# Side-chain changes in a minibinder against a four-helix bundle sensory module

The starting design is an 82-residue minibinder that lays a helix and a strand against its target, a four-helix bundle sensory module for signal transduction from Pseudomonadota.

Target sequence: MKTFARWLRRNMLVPLLLVLGAGAAATIYQSMEIDALGYRQLQNAYKTGSSAFQARVAEAMQNGTVSRWERTALLRQYWSESHALAVELEVGEIAAERQALAALVGGQEGHS

Starting design: SEEEKLRKKFRKKLIKQAKKHLKRLRKKAKAKGEDEHLDENMARKWKNVVYNIDDAVEIAAEHGEEPEFTPKSDNTIVIHPV

A model of the two together, with the target as the first chain:
Amino acid sequence: MKTFARWLRRNMLVPLLLVLGAGAAATIYQSMEIDALGYRQLQNAYKTGSSAFQARVAEAMQNGTVSRWERTALLRQYWSESHALAVELEVGEIAAERQALAALVGGQEGHS
Amino acid sequence: SEEEKLRKKFRKKLIKQAKKHLKRLRKKAKAKGEDEHLDENMARKWKNVVYNIDDAVEIAAEHGEEPEFTPKSDNTIVIHPV
């Protein structure tokens, strides 16, 4: 039993750790905050998006930051509705762009 | 897969268009005398453009819609279906 258990642990542990490690790395990457350009992109989309899209952007901003996963989902919705993505090549600092998006979301709702 | 073939095709097209546009912007910056940190600024713009192109390519390929890179101004580009 000990030899079989040791064999099983050795032969199953490495594949399991690789799967868990890959899963953890992917989760961390997708949870990272977007860059300044991403925030400006969402600002432009928010200004021209549907009320449903605007509500989703507001929901993503509830924690004060937007993750990479959230941005991807928002852009998918925006594309299906508007068939376009605006990209700005030069933007301000990330804190300023984040605050600008927060201001748009708060102003559109009338009160934050 | 067919979606993966579309992604490669669309990405190649958008990258080519982005390179052309950024090359034009580099020339404009030099003409304005904005040479300070130019290489660093262009590299940053390129990195950000590539990330956004990859997102647009994934979405466009999911819809089977060939994208087009259209400059609206020096700083603003729209990626849209043809």

Every structure and outcome here is a computational prediction, unconfirmed by experiment.

The binder's second helix places I59, A60 and H63 around target W79, while its D55, E58 and E62 form salt bridges with target R71 or R76. Further back along that helix, K45 reaches target L89 and E90. The binder's second strand runs beside the target chain, with backbone hydrogen bonds from I77 and I79 to target V87 and L85, respectively. All changes are made in the binder, and each round is compared with the running best, initially the starting design.

## Round 1: N48->E

The sequence containing N48->E is predicted to bind the target more loosely. Both side chains touch target L37 from the second helix, but nearby binder K45 loses its packing against target L89 and E90. The new negative charge may draw that lysine away from its partners.

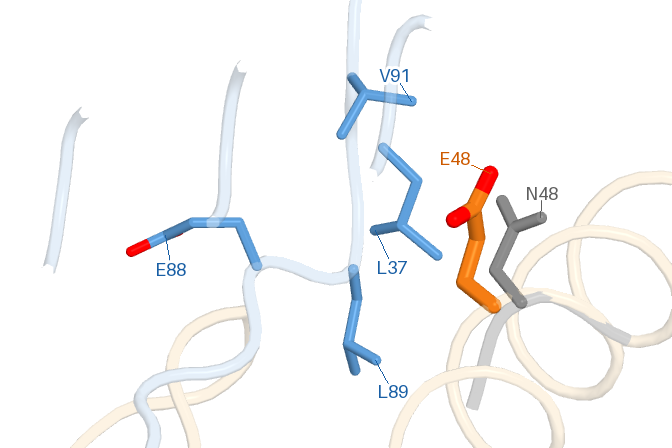
N48->E beside target L37, E88, L89 and V91, with the old binder laid onto the new pose, the old side chain gray, the new one orange and target residues blue. Each close-up shows one of several predicted models, with close polar atoms joined by dashes; a bond that most other predictions lack is treated as absent in the text.

## Round 2: H80->E

Once H80->E is introduced, predicted binding is neither tighter nor weaker. This strand position rests against target A84 with either residue. Binder E65 gains a hydrogen bond to target H83 and binder I79 meets target V87, without evident benefit, so histidine stays.

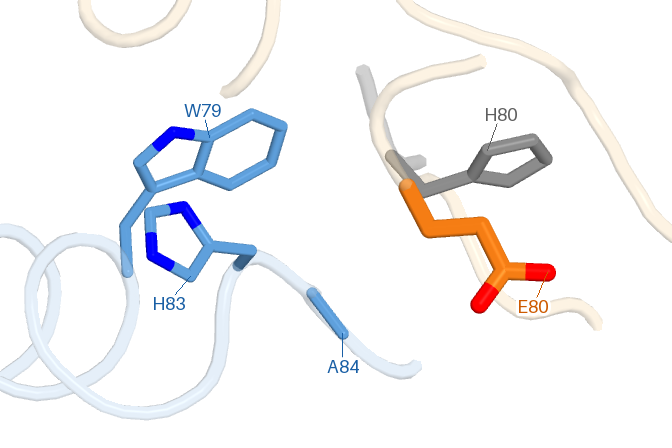
H80->E with target W79, H83 and A84.

## Round 3: Y51->R and V57->A

In the variant with Y51->R and V57->A, predicted recognition of the target is better, and it becomes the running best. Y51, on the second helix, has no stable partner, whereas arginine forms a salt bridge with target D35, despite lying near the positive target R68. Position 57 makes no lasting target contact with either residue, and binder I79 gains contact with target V87. The salt bridge is a plausible cause, but neither change is tested alone.

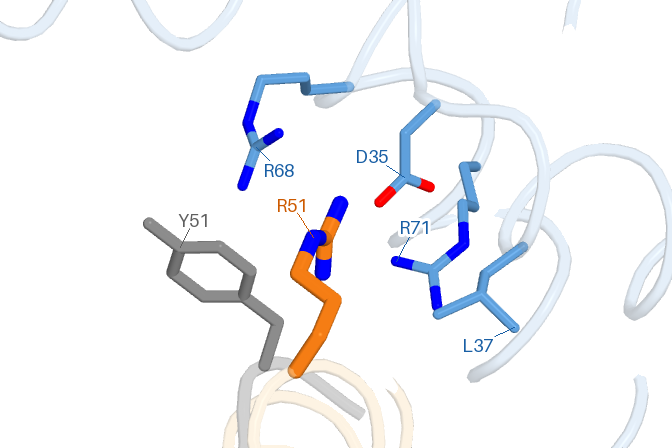
Y51->R with target D35, L37, R68 and R71.

## Round 4: I59->E and I77->L

The variant combining I59->E and I77->L shows a loss in predicted affinity. On the helix, glutamate gains a salt bridge with target R76 but gives up the nonpolar contact with target L75. On the strand, leucine keeps the backbone bond to target V87 but no longer reaches target L89. Either loss of packing could contribute.

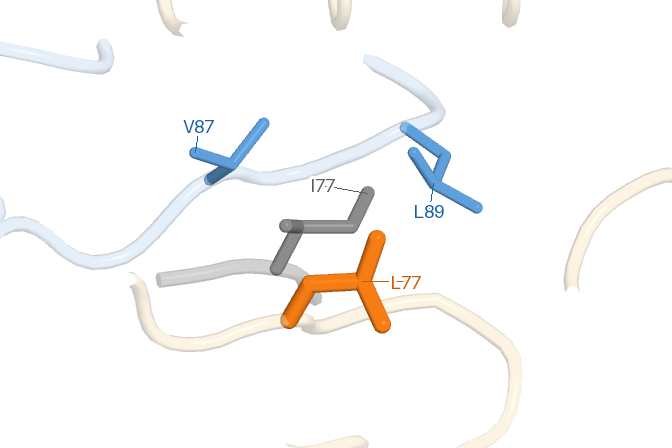
I77->L with target V87 and L89.

## Round 5: H63->N

The H63->N variant's modelled grip on the target is no tighter or looser than before. Histidine, late in the second helix, leans on target W79, while the smaller asparagine only grazes it. That contact appears to contribute little, and the change is not kept.

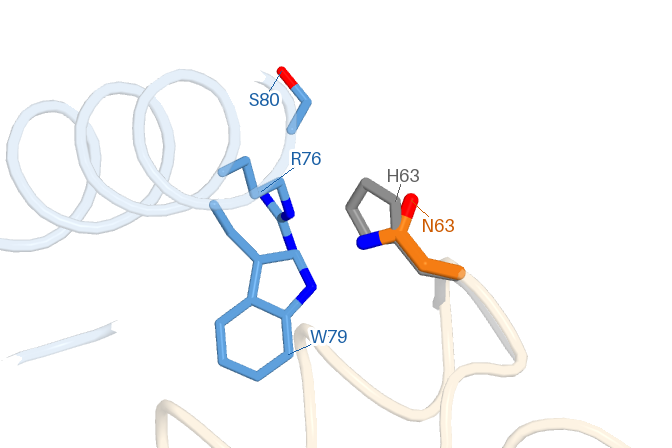
H63->N with target R76, W79 and S80.

## Round 6: E65->S

The sequence containing E65->S is expected to bind more loosely. From the loop after the second helix, glutamate hydrogen-bonds to target W79, whereas serine finds no regular partner. It is probably too short to reach the tryptophan.

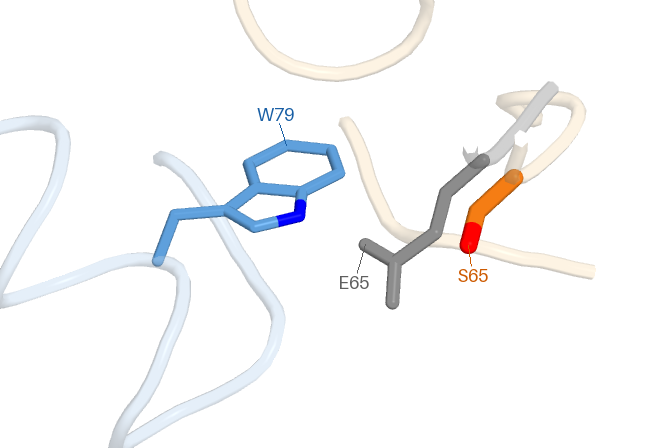
E65->S with target W79.

## Round 7: I59->E

Once I59->E is introduced alone, the design becomes a much weaker binder in the prediction. Glutamate again trades contact with target L75 for a salt bridge with target R76, and binder I79 also parts from target W79. An ion pair apparently cannot repay the cost of placing a charge in this nonpolar patch. The smaller loss in round 4 suggests that I77->L softens the damage, though the contacts do not make clear how.

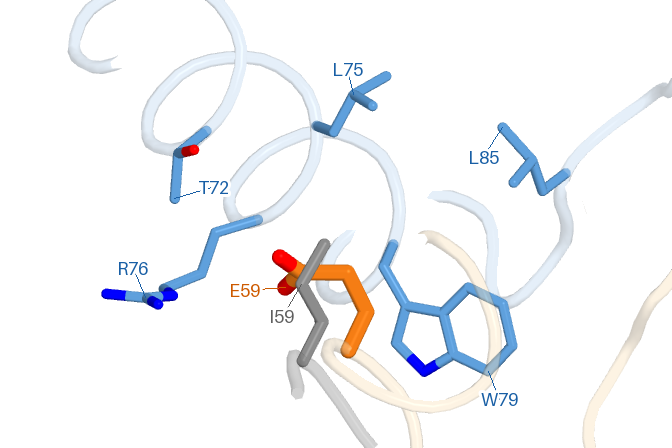
I59->E with target T72, L75, R76, W79 and L85.

## Round 8: K45->T

In the K45->T variant, computed recognition of the target is poorer. Lysine lies along target L89 and E90 and pairs with the latter's charge. The short, neutral threonine keeps only the leucine contact, and binder V49 loses its own contact with target L89. Both reach and charge may matter here.

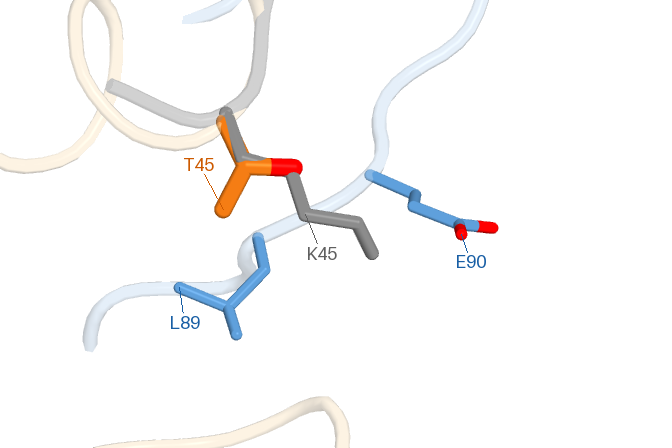
K45->T with target L89 and E90.

## Round 9: K45->E

Variant K45->E, modelled against the target, shows a loss in affinity. Glutamate still touches target L89, but puts a negative charge beside target E90 where a salt bridge had been. Binder V49 and N75 also lose their packing against target L89 and E90, respectively. Together with round 8, this suggests that lysine helps hold this target loop in the current design.

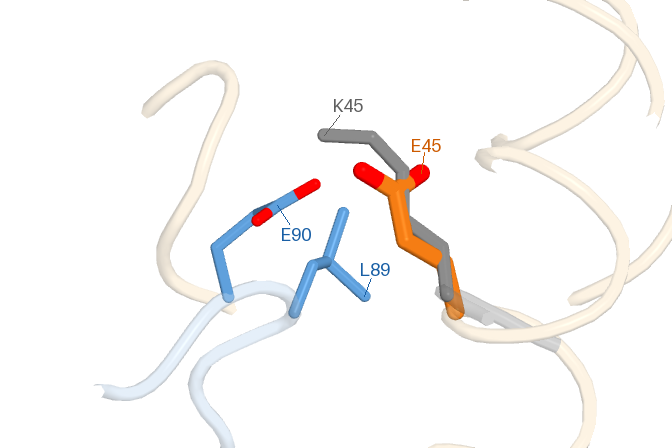
K45->E with target L89 and E90.

## Round 10: H80->W

The H80->W variant's predicted grip is far looser than before. Tryptophan sits against target A84 just as histidine does, so the contacts do not explain the loss. Since glutamate is tolerated here in round 2, the bulk of the indole ring is a possible cause.

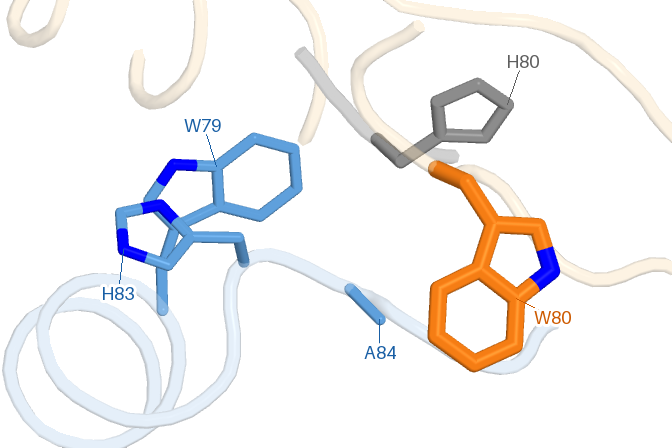
H80->W with target W79, H83 and A84.

## Round 11: E58->D

The sequence containing E58->D is predicted to bind with about unchanged tightness. Aspartate, shorter by one methylene, loses the salt bridge from this helix position to target R76. Binder E62 also pairs with that arginine, which may make the bridge dispensable. The running best retains E58.

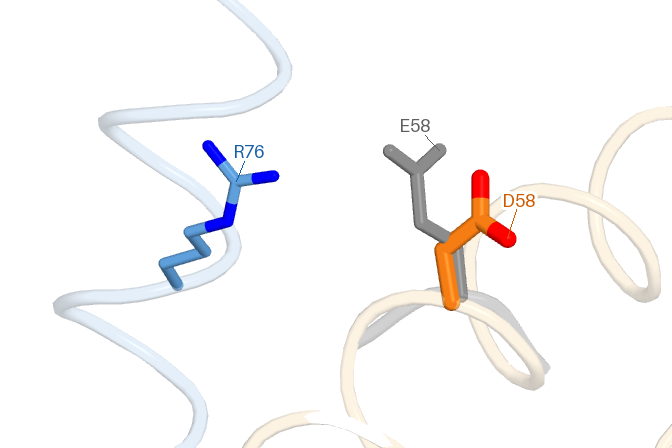
E58->D with target R76.

## Round 12: P81->A

Once P81->A is introduced, the design becomes a tighter binder in the model, and the change is carried forward. Proline, at the end of the second strand, rests against target W79 and H83. Alanine exchanges that packing for a backbone hydrogen bond with target H83, while binder I79 loses contact with target W79. Unlike proline, alanine has a backbone NH to donate, which plausibly extends the strand pairing.

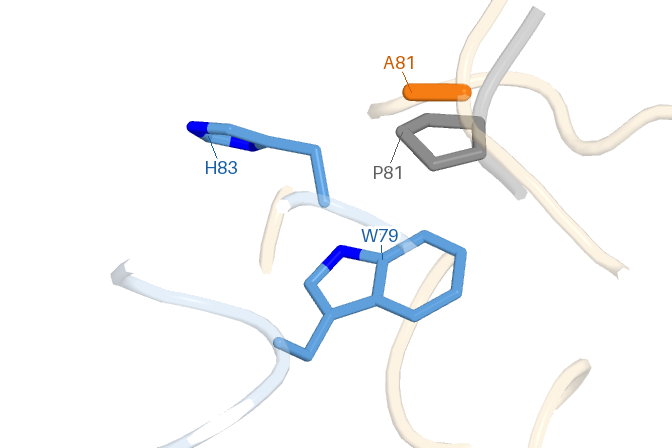
P81->A with target W79 and H83.

## Round 13: A60->R

In the A60->R variant, predicted recognition is far poorer. Arginine still touches target W79 from the helix, but binder H63 loses its packing against that ring and binder E65 loses its hydrogen bond to it. The long, charged side chain probably crowds a space suited to a methyl group.

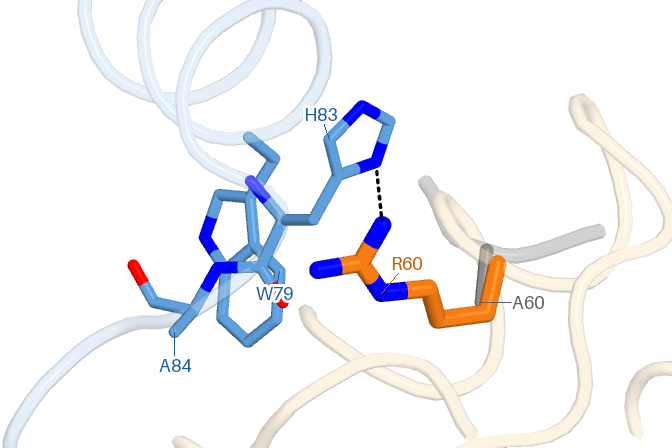
A60->R with target W79, H83 and A84.

## Round 14: N52->H and E58->D

The variant combining N52->H and E58->D shows essentially no change in computed affinity, and neither change is kept. In the running best, N52 sits midway along the helix, hydrogen-bonding to target Q41 and touching target V87. Histidine preserves both interactions and adds packing against target Q41, while aspartate again drops the bridge to target R76. Given round 11, both changes seem roughly neutral.

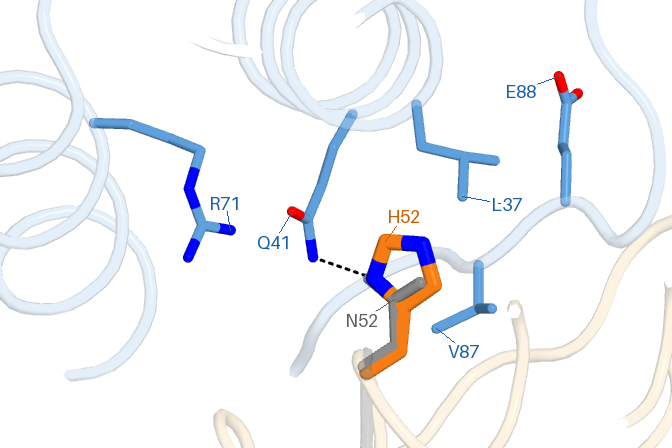
N52->H with target L37, Q41, R71, V87 and E88.

## Round 15: N52->Q

The N52->Q variant's predicted grip is tighter than before, making it the running best. Glutamine gives up the bond to target Q41, hydrogen-bonds to the backbone of target E88 and nestles among target L37, V87 and E88. Binder H63 also gains contact with target S80. The longer reach seems to outweigh losses elsewhere: binder N48 leaves target L37, and target L89 loses its contact with binder V49 and its backbone bond with binder N75.

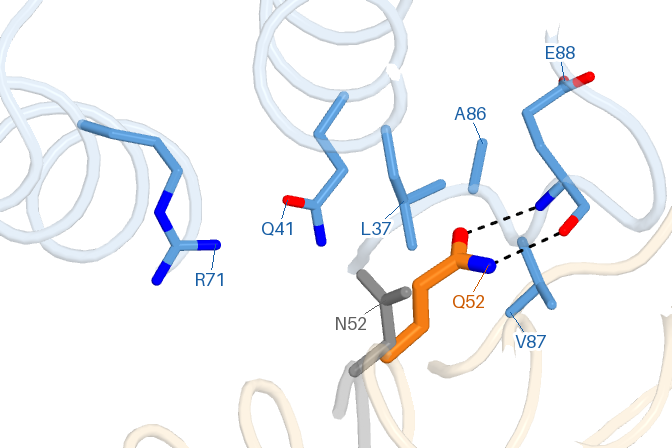
N52->Q with target L37, Q41, V87 and E88.

## Round 16: Q52->H

The sequence containing Q52->H is predicted to bind more loosely. Histidine stays against target L37 and V87 but hydrogen-bonds to target Q41 and R71 instead of the E88 backbone. The contacts of binder N48, V49 and N75 return, while binder D55 loses its bond to target Q41 and binder I77 its packing against target V87. Glutamine's link to the target backbone may be what distinguishes it from both histidine and asparagine.

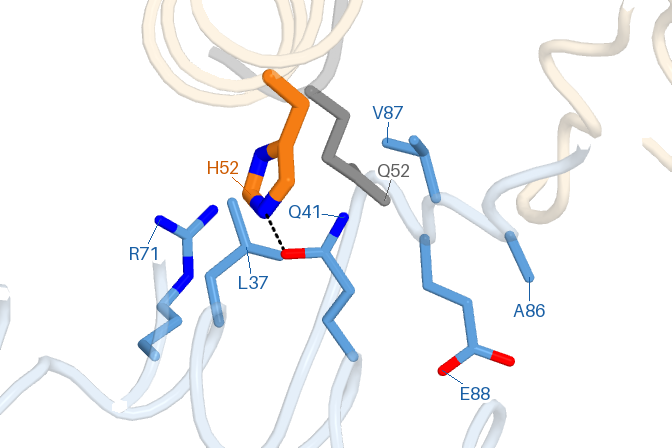
Q52->H with target L37, Q41, R71, V87 and E88.

## Round 17: D55->L

Once D55->L is introduced, modelled binding is neither tighter nor weaker. Leucine lies against target R71, giving up aspartate's salt bridge to it and hydrogen bond to target Q41. Other shifts may compensate: binder L22 and V49 meet target L89, binder N75 hydrogen-bonds to target E88, and binder R51 no longer sits near the like-charged target R71. Aspartate is retained.

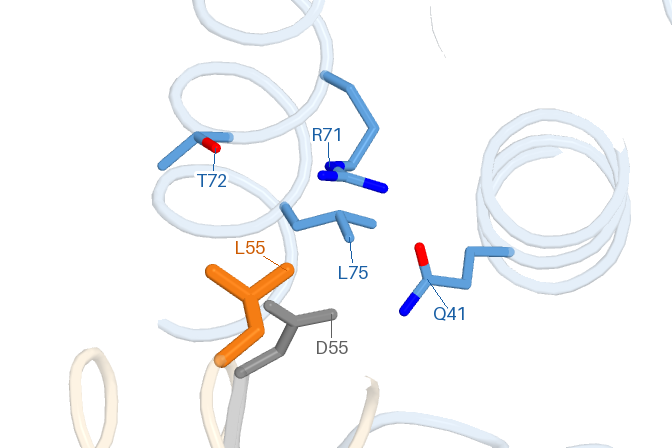
D55->L with target Q41, R71, T72 and L75.

## Round 18: H63->M

In the H63->M variant, predicted recognition is intact but no better, so histidine stays. Methionine keeps the contacts with target W79 and S80 and adds target R76, while binder I79 regains target W79. As in round 5, the amount of packing at this position seems to matter little.

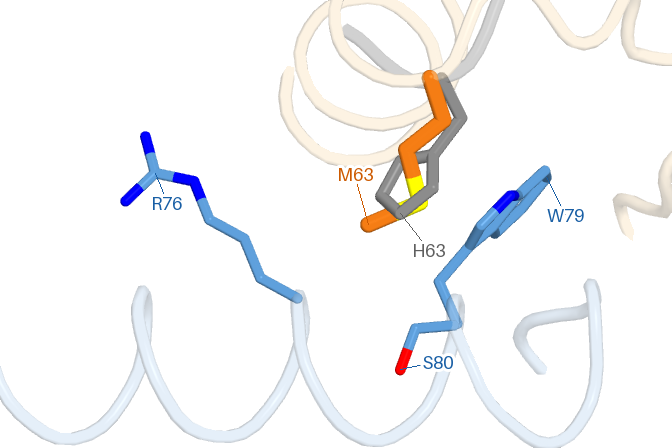
H63->M with target R76, W79 and S80.

## Round 19: K45->E and R51->T

The variant combining K45->E and R51->T shows no appreciable change in predicted affinity and is not adopted. Glutamate preserves packing against target L89 and E90, though it brings like charges together. Threonine still touches target L37, losing both the salt bridge to target D35 and the unfavorable proximity to target R71. Binder K45 already lacks its salt bridge in this running best, which may explain the contrast with round 9, although the two changes could also offset each other.

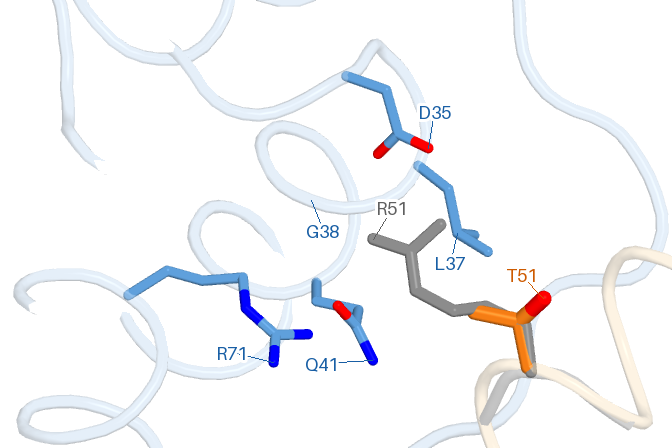
R51->T with target D35, L37, G38, Q41 and R71.

## The final design and what the target favors

The overall best is the round 15 design, carrying Y51->R, N52->Q, V57->A and P81->A. It is predicted to bind far better than the starting design, and its interface is modelled with confidence.

Final design: SEEEKLRKKFRKKLIKQAKKHLKRLRKKAKAKGEDEHLDENMARKWKNVVRQIDDAAEIAAEHGEEPEFTPKSDNTIVIHAV

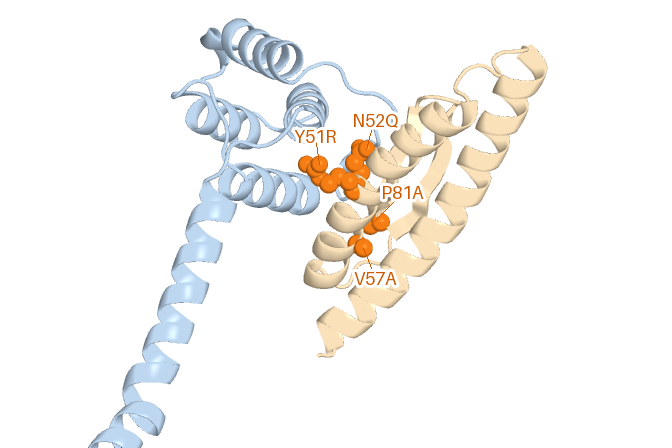
The final complex, with the target pale blue, the binder pale orange and the side chains that differ from the start as orange spheres.

The predictions favor a binder that fits closely around target W79, with a hydrophobic residue at 59, a small one at 60 and a hydrogen-bond acceptor with glutamate's reach at 65. They also favor a strand that pairs through binder 77, 79 and 81 with target V87, L85 and H83, with alanine preferred over proline at 81. Glutamine at binder 52 links the helix to the backbone of target E88. Lysine is the safest choice tried at binder 45, beside target E90. Arginine at binder 51 complements target D35, although its benefit is never isolated. Binder positions 55, 58 and 63 tolerate the replacements tried.

The predictions argue most strongly against an acidic residue at binder 59, a long charged one at 60 and a bulky aromatic at 80. They also disfavor glutamate at 48 and a short side chain at 65. Overall, they favor preserving nonpolar fit and reaching the target's backbone over simply adding salt bridges.